The starting design is an antibody Fv that sits against the strands and loops of its target, a Streptomyces protein of peptidase inhibitor family I36.

Target: MAATGLVALSAGPAAADGCSGWRCEWTFYNNRIEVDNGPNQAGNQSWVWVYDGNADGSAIGAYIQWKSSLTYSDQIDDNGSGNSGKAVTHTEDVLRVKFCFYENGVRVDCEDGPWRYAS

Starting design: VH: EVQLVESGGGLVQPGGSLRLSCAASGFTFSDYDMNWVRQAPGKGLEWVGEILIEAKFGTTHYAESVKGRFTISRDDSKNSLYLQMNSLKTEDTAVYYCARRAFGGGDYSSFDRGLDPWGQGTTVTVSS VL: DIVMTQTPLSLSVTPGQPASISCKSSQSLGLSNGENALNWVLQKPGQSPQRLIYEASKRASGVPDRFSGSGSGTDFTLKISRVEAEDVGVYYCMQGFAPATFGQGTKLEIK

Folding the sequences together gives this model.
Amino acid sequence: MAATGLVALSAGPAAADGCSGWRCEWTFYNNRIEVDNGPNQAGNQSWVWVYDGNADGSAIGAYIQWKSSLTYSDQIDDNGSGNSGKAVTHTEDVLRVKFCFYENGVRVDCEDGPWRYAS
Amino acid sequence: EVQLVESGGGLVQPGGSLRLSCAASGFTFSDYDMNWVRQAPGKGLEWVGEILIEAKFGTTHYAESVKGRFTISRDDSKNSLYLQMNSLKTEDTAVYYCARRAFGGGDYSSFDRGLDPWGQGTTVTVSS
Amino acid sequence: DIVMTQTPLSLSVTPGQPASISCKSSQSLGLSNGENALNWVLQKPGQSPQRLIYEASKRASGVPDRFSGSGSGTDFTLKISRVEAEDVGVYYCMQGFAPATFGQGTKLEIK
């Protein structure tokens, strides 16, 4: 995301880790991604929660690599008003995610820096 | 004015059960993840568990010391958080606090990940 | 879980003198915006915990400016520039990721 690269490149770490047990959470500016790979009330499925904290015309999402298949998916927060983010259960555990920027459902850019690994 | 008020503490025998309540006011309760934290007499603070917002499926997580015995629930229509404690042990004797995750929906400028506010606490004593 | 280690565990201070408490975490608490998920909490005698510092260095509302927090990554410090009698209690550092974990506490007493 071109508008955000300036701030993310100060001398600090490339991405903050926030995993404890099966649960992880990360921030990127006003946006959040949370992942739960462990047993939970979603029937031992994983879930990913994405929160777009910005009111611009573009959406924030998680670009996800799956742990077993190693394939990729996109999960976008498109809830708009209400501001509770978007959570989806998945049948595979998450290997890693990146914050990405979406226009009309299409990934157009992603955060610089290393992937954020789930546990 | 943001407030959390715990109730339901008391004296119970080992193996017994007790249900704690936490009444919330002054904020949109359904937008915040909630936590229980306890403090044994003369000891430090120990996280007990959390319950997330409905948008995160109301997911609960527990400290290993209470897993399988304690159940956290919430009723967003009543602005209330609950802790059901079963199979109580003497080491569960503590003051129990509810605490709100400071960061919640609607605060776009905050990266605050702490716990704020805290309730007054309610005392649970497990003894024969 | 992220382990939080405080030193010292007990501190006796003459009024008007400074105090310093160290907190170390078992992994980085850095956030992508450059802040840190580190809180300082005070529990005064007979009271519930109250937050003093969030994001390692930001004072909570109503906290006097004699309290200051600093540090990043895994090493953090709370300083009280001039200790007053009302500052007695137990100070905890707390990491803000889920699940929250606490240091052992530092008991501050007046000499």

Numbering is sequential along each chain; binder residues are marked VH or VL, and unmarked residues are the target's. CDR-H2 covers Trp47 and forms salt bridges with Arg23 and Glu34. CDR-H3 reaches Glu25, Thr27 and Arg32, while VL meets Asp17, Ser20 and Thr27. All structures and outcomes here are model predictions, and experiments might show otherwise.

## Trial 1

VL Pro99, in CDR-L3, rests against Ser20. What follows from changing VL proline 99 to aspartate?

Result: Predicted binding is reduced, and the start remains the current lead. No reliable pose emerges, but the loop may need proline's rigidity or its nonpolar ring.

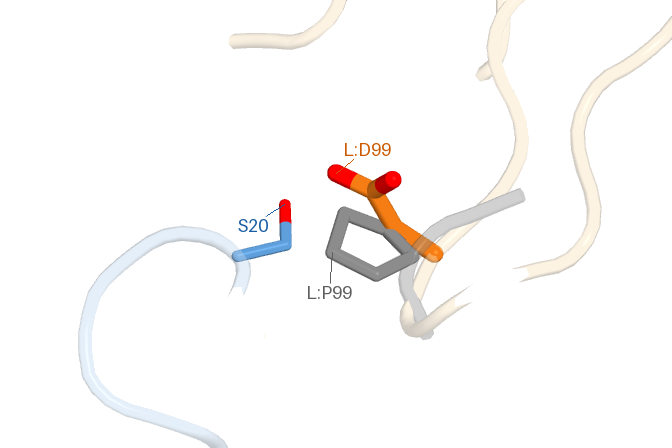
VL proline 99 to aspartate beside Ser20, with the old side chain gray, the new one orange and the target blue. Dashes in these pictures mark polar contacts in a single prediction; the discussion ignores those that don't recur across predictions.

## Trial 2

In CDR-H2, VH Leu52 lies against Arg23 and Trp47. How does VH leucine 52 to tryptophan fare?

Result: It ranks lower and is set aside. The variant cannot be placed with confidence; plausibly the large indole ring crowds this spot.

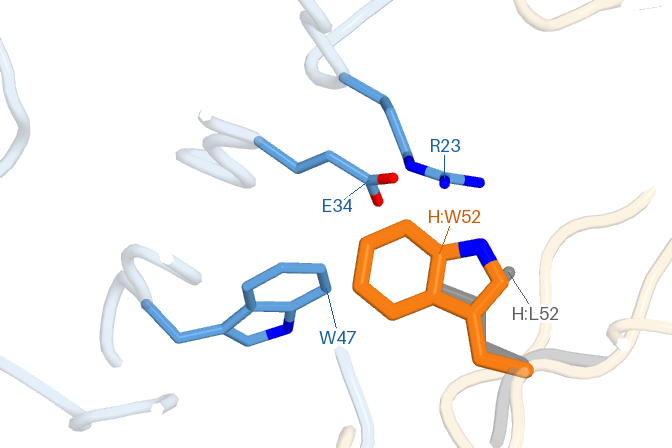
VH leucine 52 to tryptophan, overlaid on the earlier pose near Arg23, Glu34 and Trp47.

## Trial 3

VH Asp33 in CDR-H1 grazes Arg23. VH Arg113 in CDR-H3 forms a salt bridge with Glu25 and lies near Arg32. What comes of pairing VH aspartate 33 to glutamate with VH arginine 113 to histidine?

Result: A predicted gain, making this the current lead. VH His113 hydrogen-bonds to Arg32, while VH Glu33 sits near the similarly charged Glu34. The VH Gly106 backbone gains a bond to Tyr51, though VH Thr59 and VL Pro99 lose some packing. Relief of repulsion between the arginines may explain the gain, but neither change is tested alone.

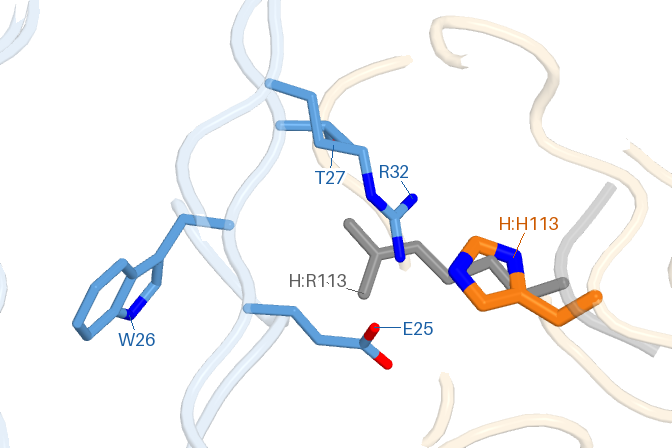
VH arginine 113 to histidine, with Glu25, Trp26, Thr27 and Arg32.

## Trial 4

VH Ser109 in CDR-H3 contacts Asn30 and Tyr51. Does changing VH serine 109 to alanine matter?

Result: Predicted binding is essentially unchanged, so the current lead stays. Alanine only brushes Asn30, and VH Thr59 regains its packing against Trp47. The serine hydroxyl seems to contribute little.

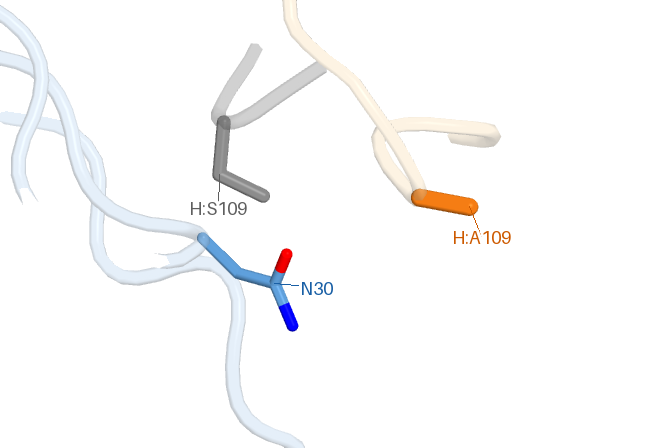
VH serine 109 to alanine near Asn30, with the old binder overlaid on the new pose.

## Trial 5

VH Lys56 in CDR-H2 pairs with Glu34, lies along Trp47 and Trp49, and approaches Arg23. What is the effect of VH lysine 56 to asparagine?

Result: A large predicted loss, with no dependable pose. Short, neutral asparagine probably sacrifices both the salt bridge and the long aliphatic stretch that suits the tryptophan rings.

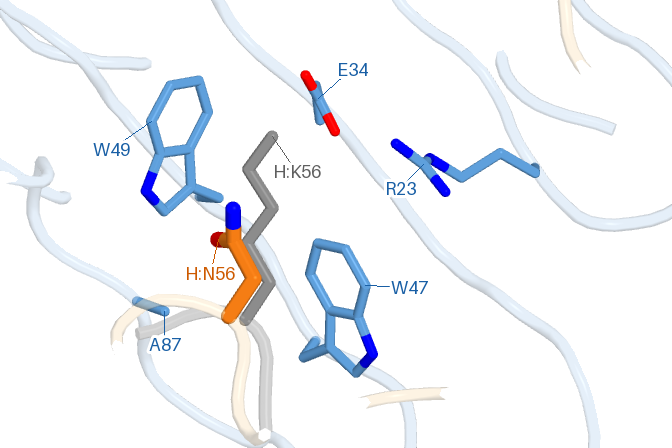
VH lysine 56 to asparagine, overlaid on the earlier pose among Arg23, Glu34, Trp47 and Trp49.

## Trial 6

VH Ser109 touches Asn30 and Tyr51, and VL Ser32 in CDR-L1 hydrogen-bonds to the backbone and side chain of Thr27. How do VH serine 109 to leucine and VL serine 32 to valine fare together?

Result: The pair ranks far worse and yields no trustworthy pose. Valine cannot make serine's bonds to Thr27, a likely cost, although leucine's bulk could also be responsible.

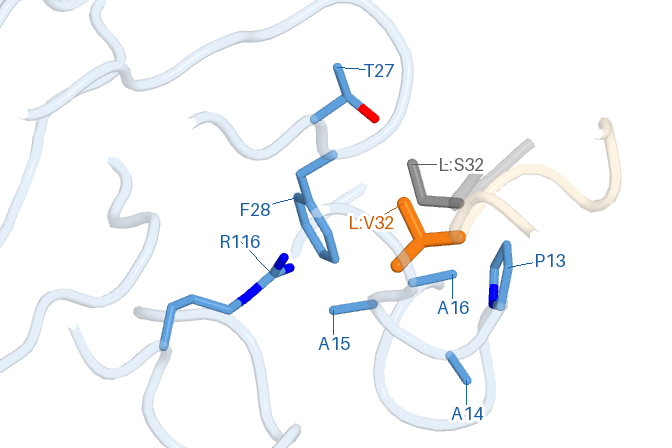
VL serine 32 to valine, overlaid on the earlier pose near Ala16, Thr27 and Phe28.

## Trial 7

The ring of VH Phe103 in CDR-H3 leans on Arg32. What does VH phenylalanine 103 to serine do?

Result: The variant ranks about level and is not kept. Serine makes no lasting target contact, and VH Arg101 now lies near the positive Arg32. The ring appears dispensable.

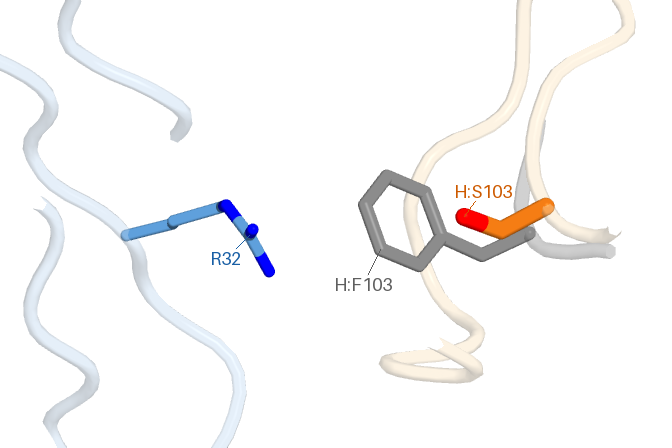
VH phenylalanine 103 to serine beside Arg32.

## Trial 8

The backbone of VH Gly106 in CDR-H3 bonds to Tyr51, and VL Ser32 bonds to Thr27. What happens with VH glycine 106 to valine plus VL serine 32 to isoleucine?

Result: Predicted binding is sharply reduced, and the pose is uncertain. As in trial 6, the lost VL hydroxyl is a suspect, but replacing flexible glycine could also distort CDR-H3.

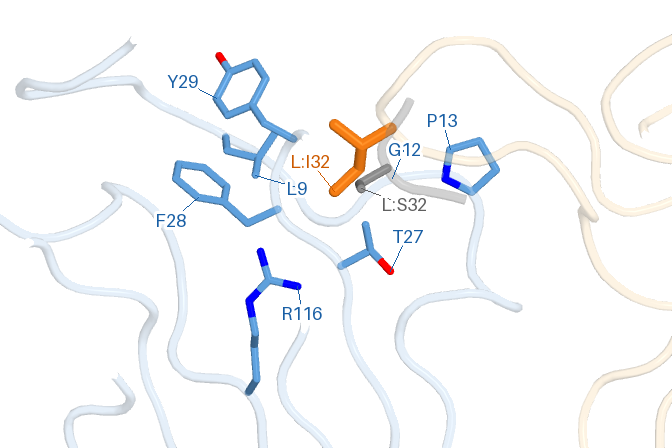
VL serine 32 to isoleucine, with Thr27, Phe28 and Tyr29.

## Trial 9

VH Ile53 in CDR-H2 skims Ser84, VL Gly30 in CDR-L1 skims Ala16 and Asp17, and VL Phe97 in CDR-L3 presses against Asp17 and Glu25. Where does a variant rank with VH isoleucine 53 to serine, VL glycine 30 to valine and VL phenylalanine 97 to arginine?

Result: It ranks higher and becomes the current lead. VL Arg97 forms a salt bridge with Glu25, bonds to the Gly18 backbone and lies against Cys19 and Ser20; the other two new residues make little or no contact. The pose shifts, adding packing by VH Phe111 and VL Ser32 while losing some contacts, including the VH Gly106 bond. Arginine plausibly suits this acidic patch better than phenylalanine, though its contribution is not isolated.

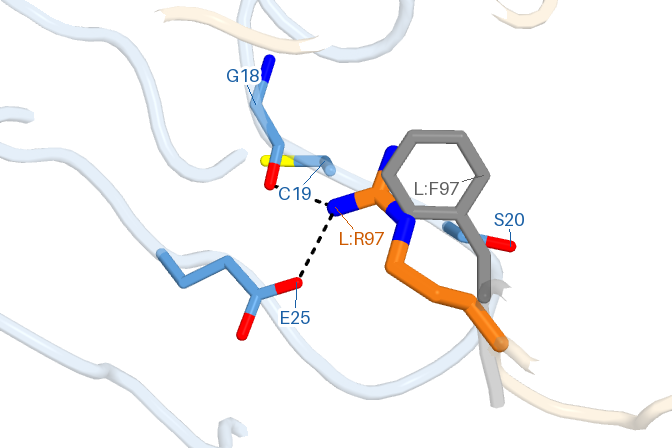
VL phenylalanine 97 to arginine near Gly18, Cys19, Ser20 and Glu25, with the old binder overlaid on the new pose.

## Trial 10

VH Thr59 in CDR-H2 hydrogen-bonds to Trp47, and VL Pro99 now rests on Trp22. What follows from VH threonine 59 to histidine with VL proline 99 to serine?

Result: The design is predicted to bind much worse and has no reliable pose. Histidine may disrupt the bond to Trp47, and losing proline may hurt as in trial 1.

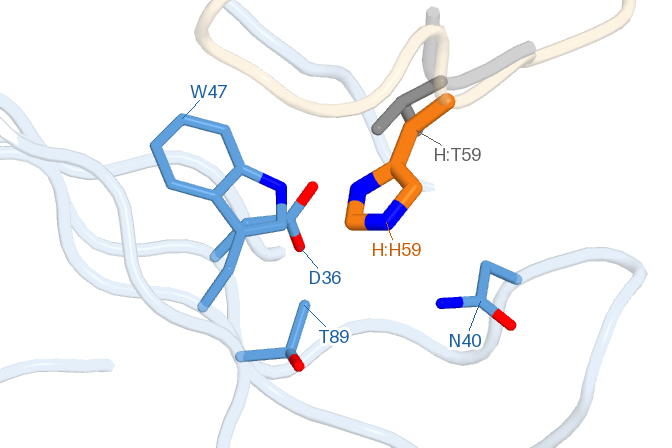
VH threonine 59 to histidine, with Asp36, Asn40, Trp47 and Thr89.

## Trial 11

VL Asn33 in CDR-L1 lightly touches Thr27, as VL Gln95 in CDR-L3 does Ser20. How do VL asparagine 33 to glutamine and VL glutamine 95 to serine fare?

Result: Together they rank worse. VL Gln33 packs against Thr27 and bonds to the Tyr29 backbone, VL Ser32 gains contact with Thr27, and VL Ser95 has no steady partner. However, the backbones of VH Tyr108 and VH Ser110 lose their bonds to Arg32, and VH Phe111 leaves Glu25. These CDR-H3 losses may outweigh the local additions.

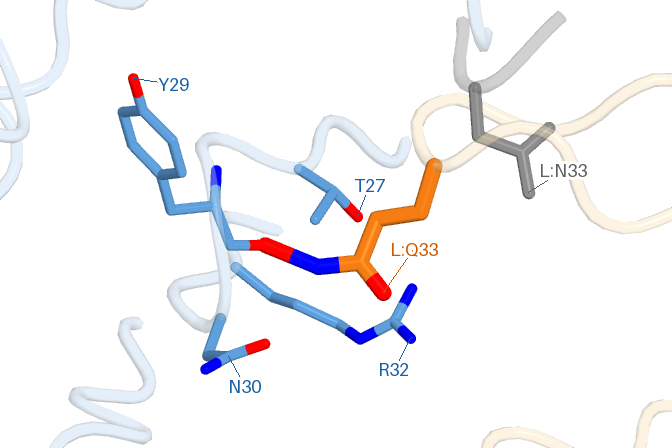
VL asparagine 33 to glutamine, with Thr27, Tyr29, Asn30 and Arg32.

## Trial 12

VH Leu52 sits against Trp47, while VH Ser53 and CDR-L1's VL Leu31 make no steady target contact. What comes of VH leucine 52 to threonine, VH serine 53 to isoleucine and VL leucine 31 to arginine?

Result: The combination ranks far lower, with no convincing pose. The contacts do not reveal which change is responsible.

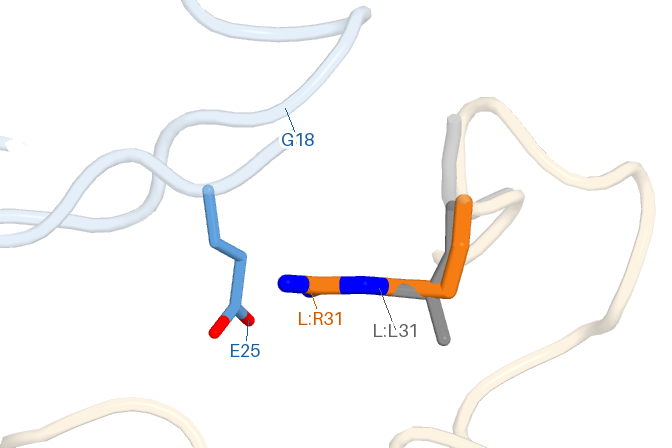
VL leucine 31 to arginine, overlaid on the earlier pose near Gly18 and Glu25.

## Trial 13

The current lead still has VH Leu52 against Trp47. What does VH leucine 52 to asparagine do alone?

Result: Predicted binding is improved, and the change is kept. Asparagine only grazes Trp47, VH Glu50 gains packing against Trp22, and VH Lys56 no longer sits close to Arg23. VH Phe111 loses contact with Trp26, and VL Arg97 its bond to Gly18. A compact polar residue may let its charged neighbours settle with less repulsion.

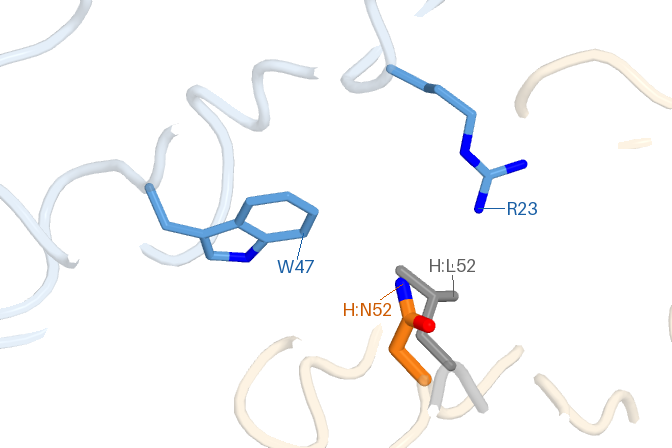
VH leucine 52 to asparagine beside Arg23 and Trp47.

## Trial 14

VL Gly96 in CDR-L3 just reaches Arg23. What is the effect of VL glycine 96 to serine?

Result: The predicted loss is large, and no pose is dependable. So slight a contact does not explain this; the loop may need glycine's small size or backbone freedom.

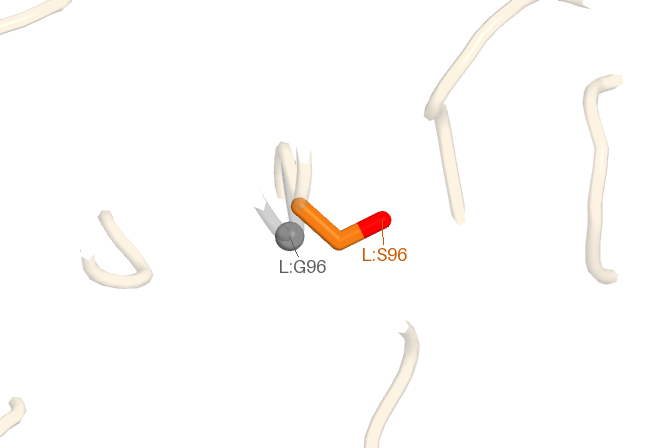
VL glycine 96 to serine, overlaid on the earlier pose, with no target residue near enough to draw.

## What the target wants

The best design comes from trial 13, carries the changes of trials 3 and 9 as well, and ranks far higher than the start. Its predicted interface is moderately confident.

Final design: VH: EVQLVESGGGLVQPGGSLRLSCAASGFTFSDYEMNWVRQAPGKGLEWVGEINSEAKFGTTHYAESVKGRFTISRDDSKNSLYLQMNSLKTEDTAVYYCARRAFGGGDYSSFDHGLDPWGQGTTVTVSS VL: DIVMTQTPLSLSVTPGQPASISCKSSQSLVLSNGENALNWVLQKPGQSPQRLIYEASKRASGVPDRFSGSGSGTDFTLKISRVEAEDVGVYYCMQGRAPATFGQGTKLEIK

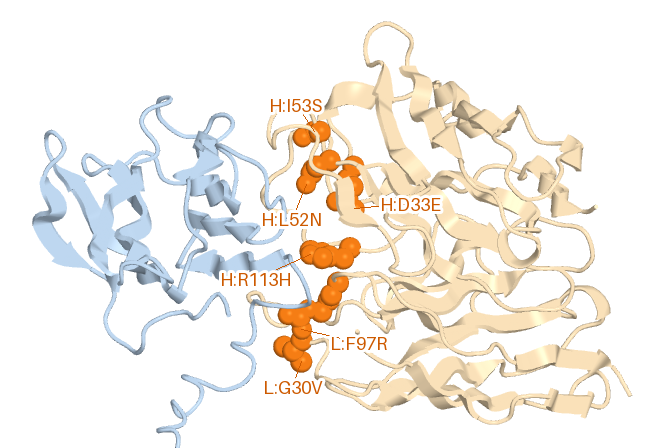
The final complex, with the target pale blue, the binder pale orange and side chains that differ from the start as orange spheres.

The predictions favor a long, positive side chain at VH 56, reaching Glu34 across Trp47 and Trp49. Nearby, VH Phe57 supplies aromatic packing, VH Thr59 bonds to Trp47, and the acidic VH Glu33 and VH Glu50 pair with Arg23. VH His61 and VL Pro99 help enclose Trp22, while CDR-H3 backbone bonds hold Arg32.

They also favor asparagine at VH 52 and, within combined changes, histidine at VH 113 and arginine at VL 97, which end up bonding to Glu25 and the Cys19 backbone respectively. They disfavor tryptophan at VH 52, asparagine at VH 56, serine at VL 96 and aspartate at VL 99. Hydrophobic replacements for VL Ser32, which bonds to Thr27, also look risky, though that evidence comes only from paired changes.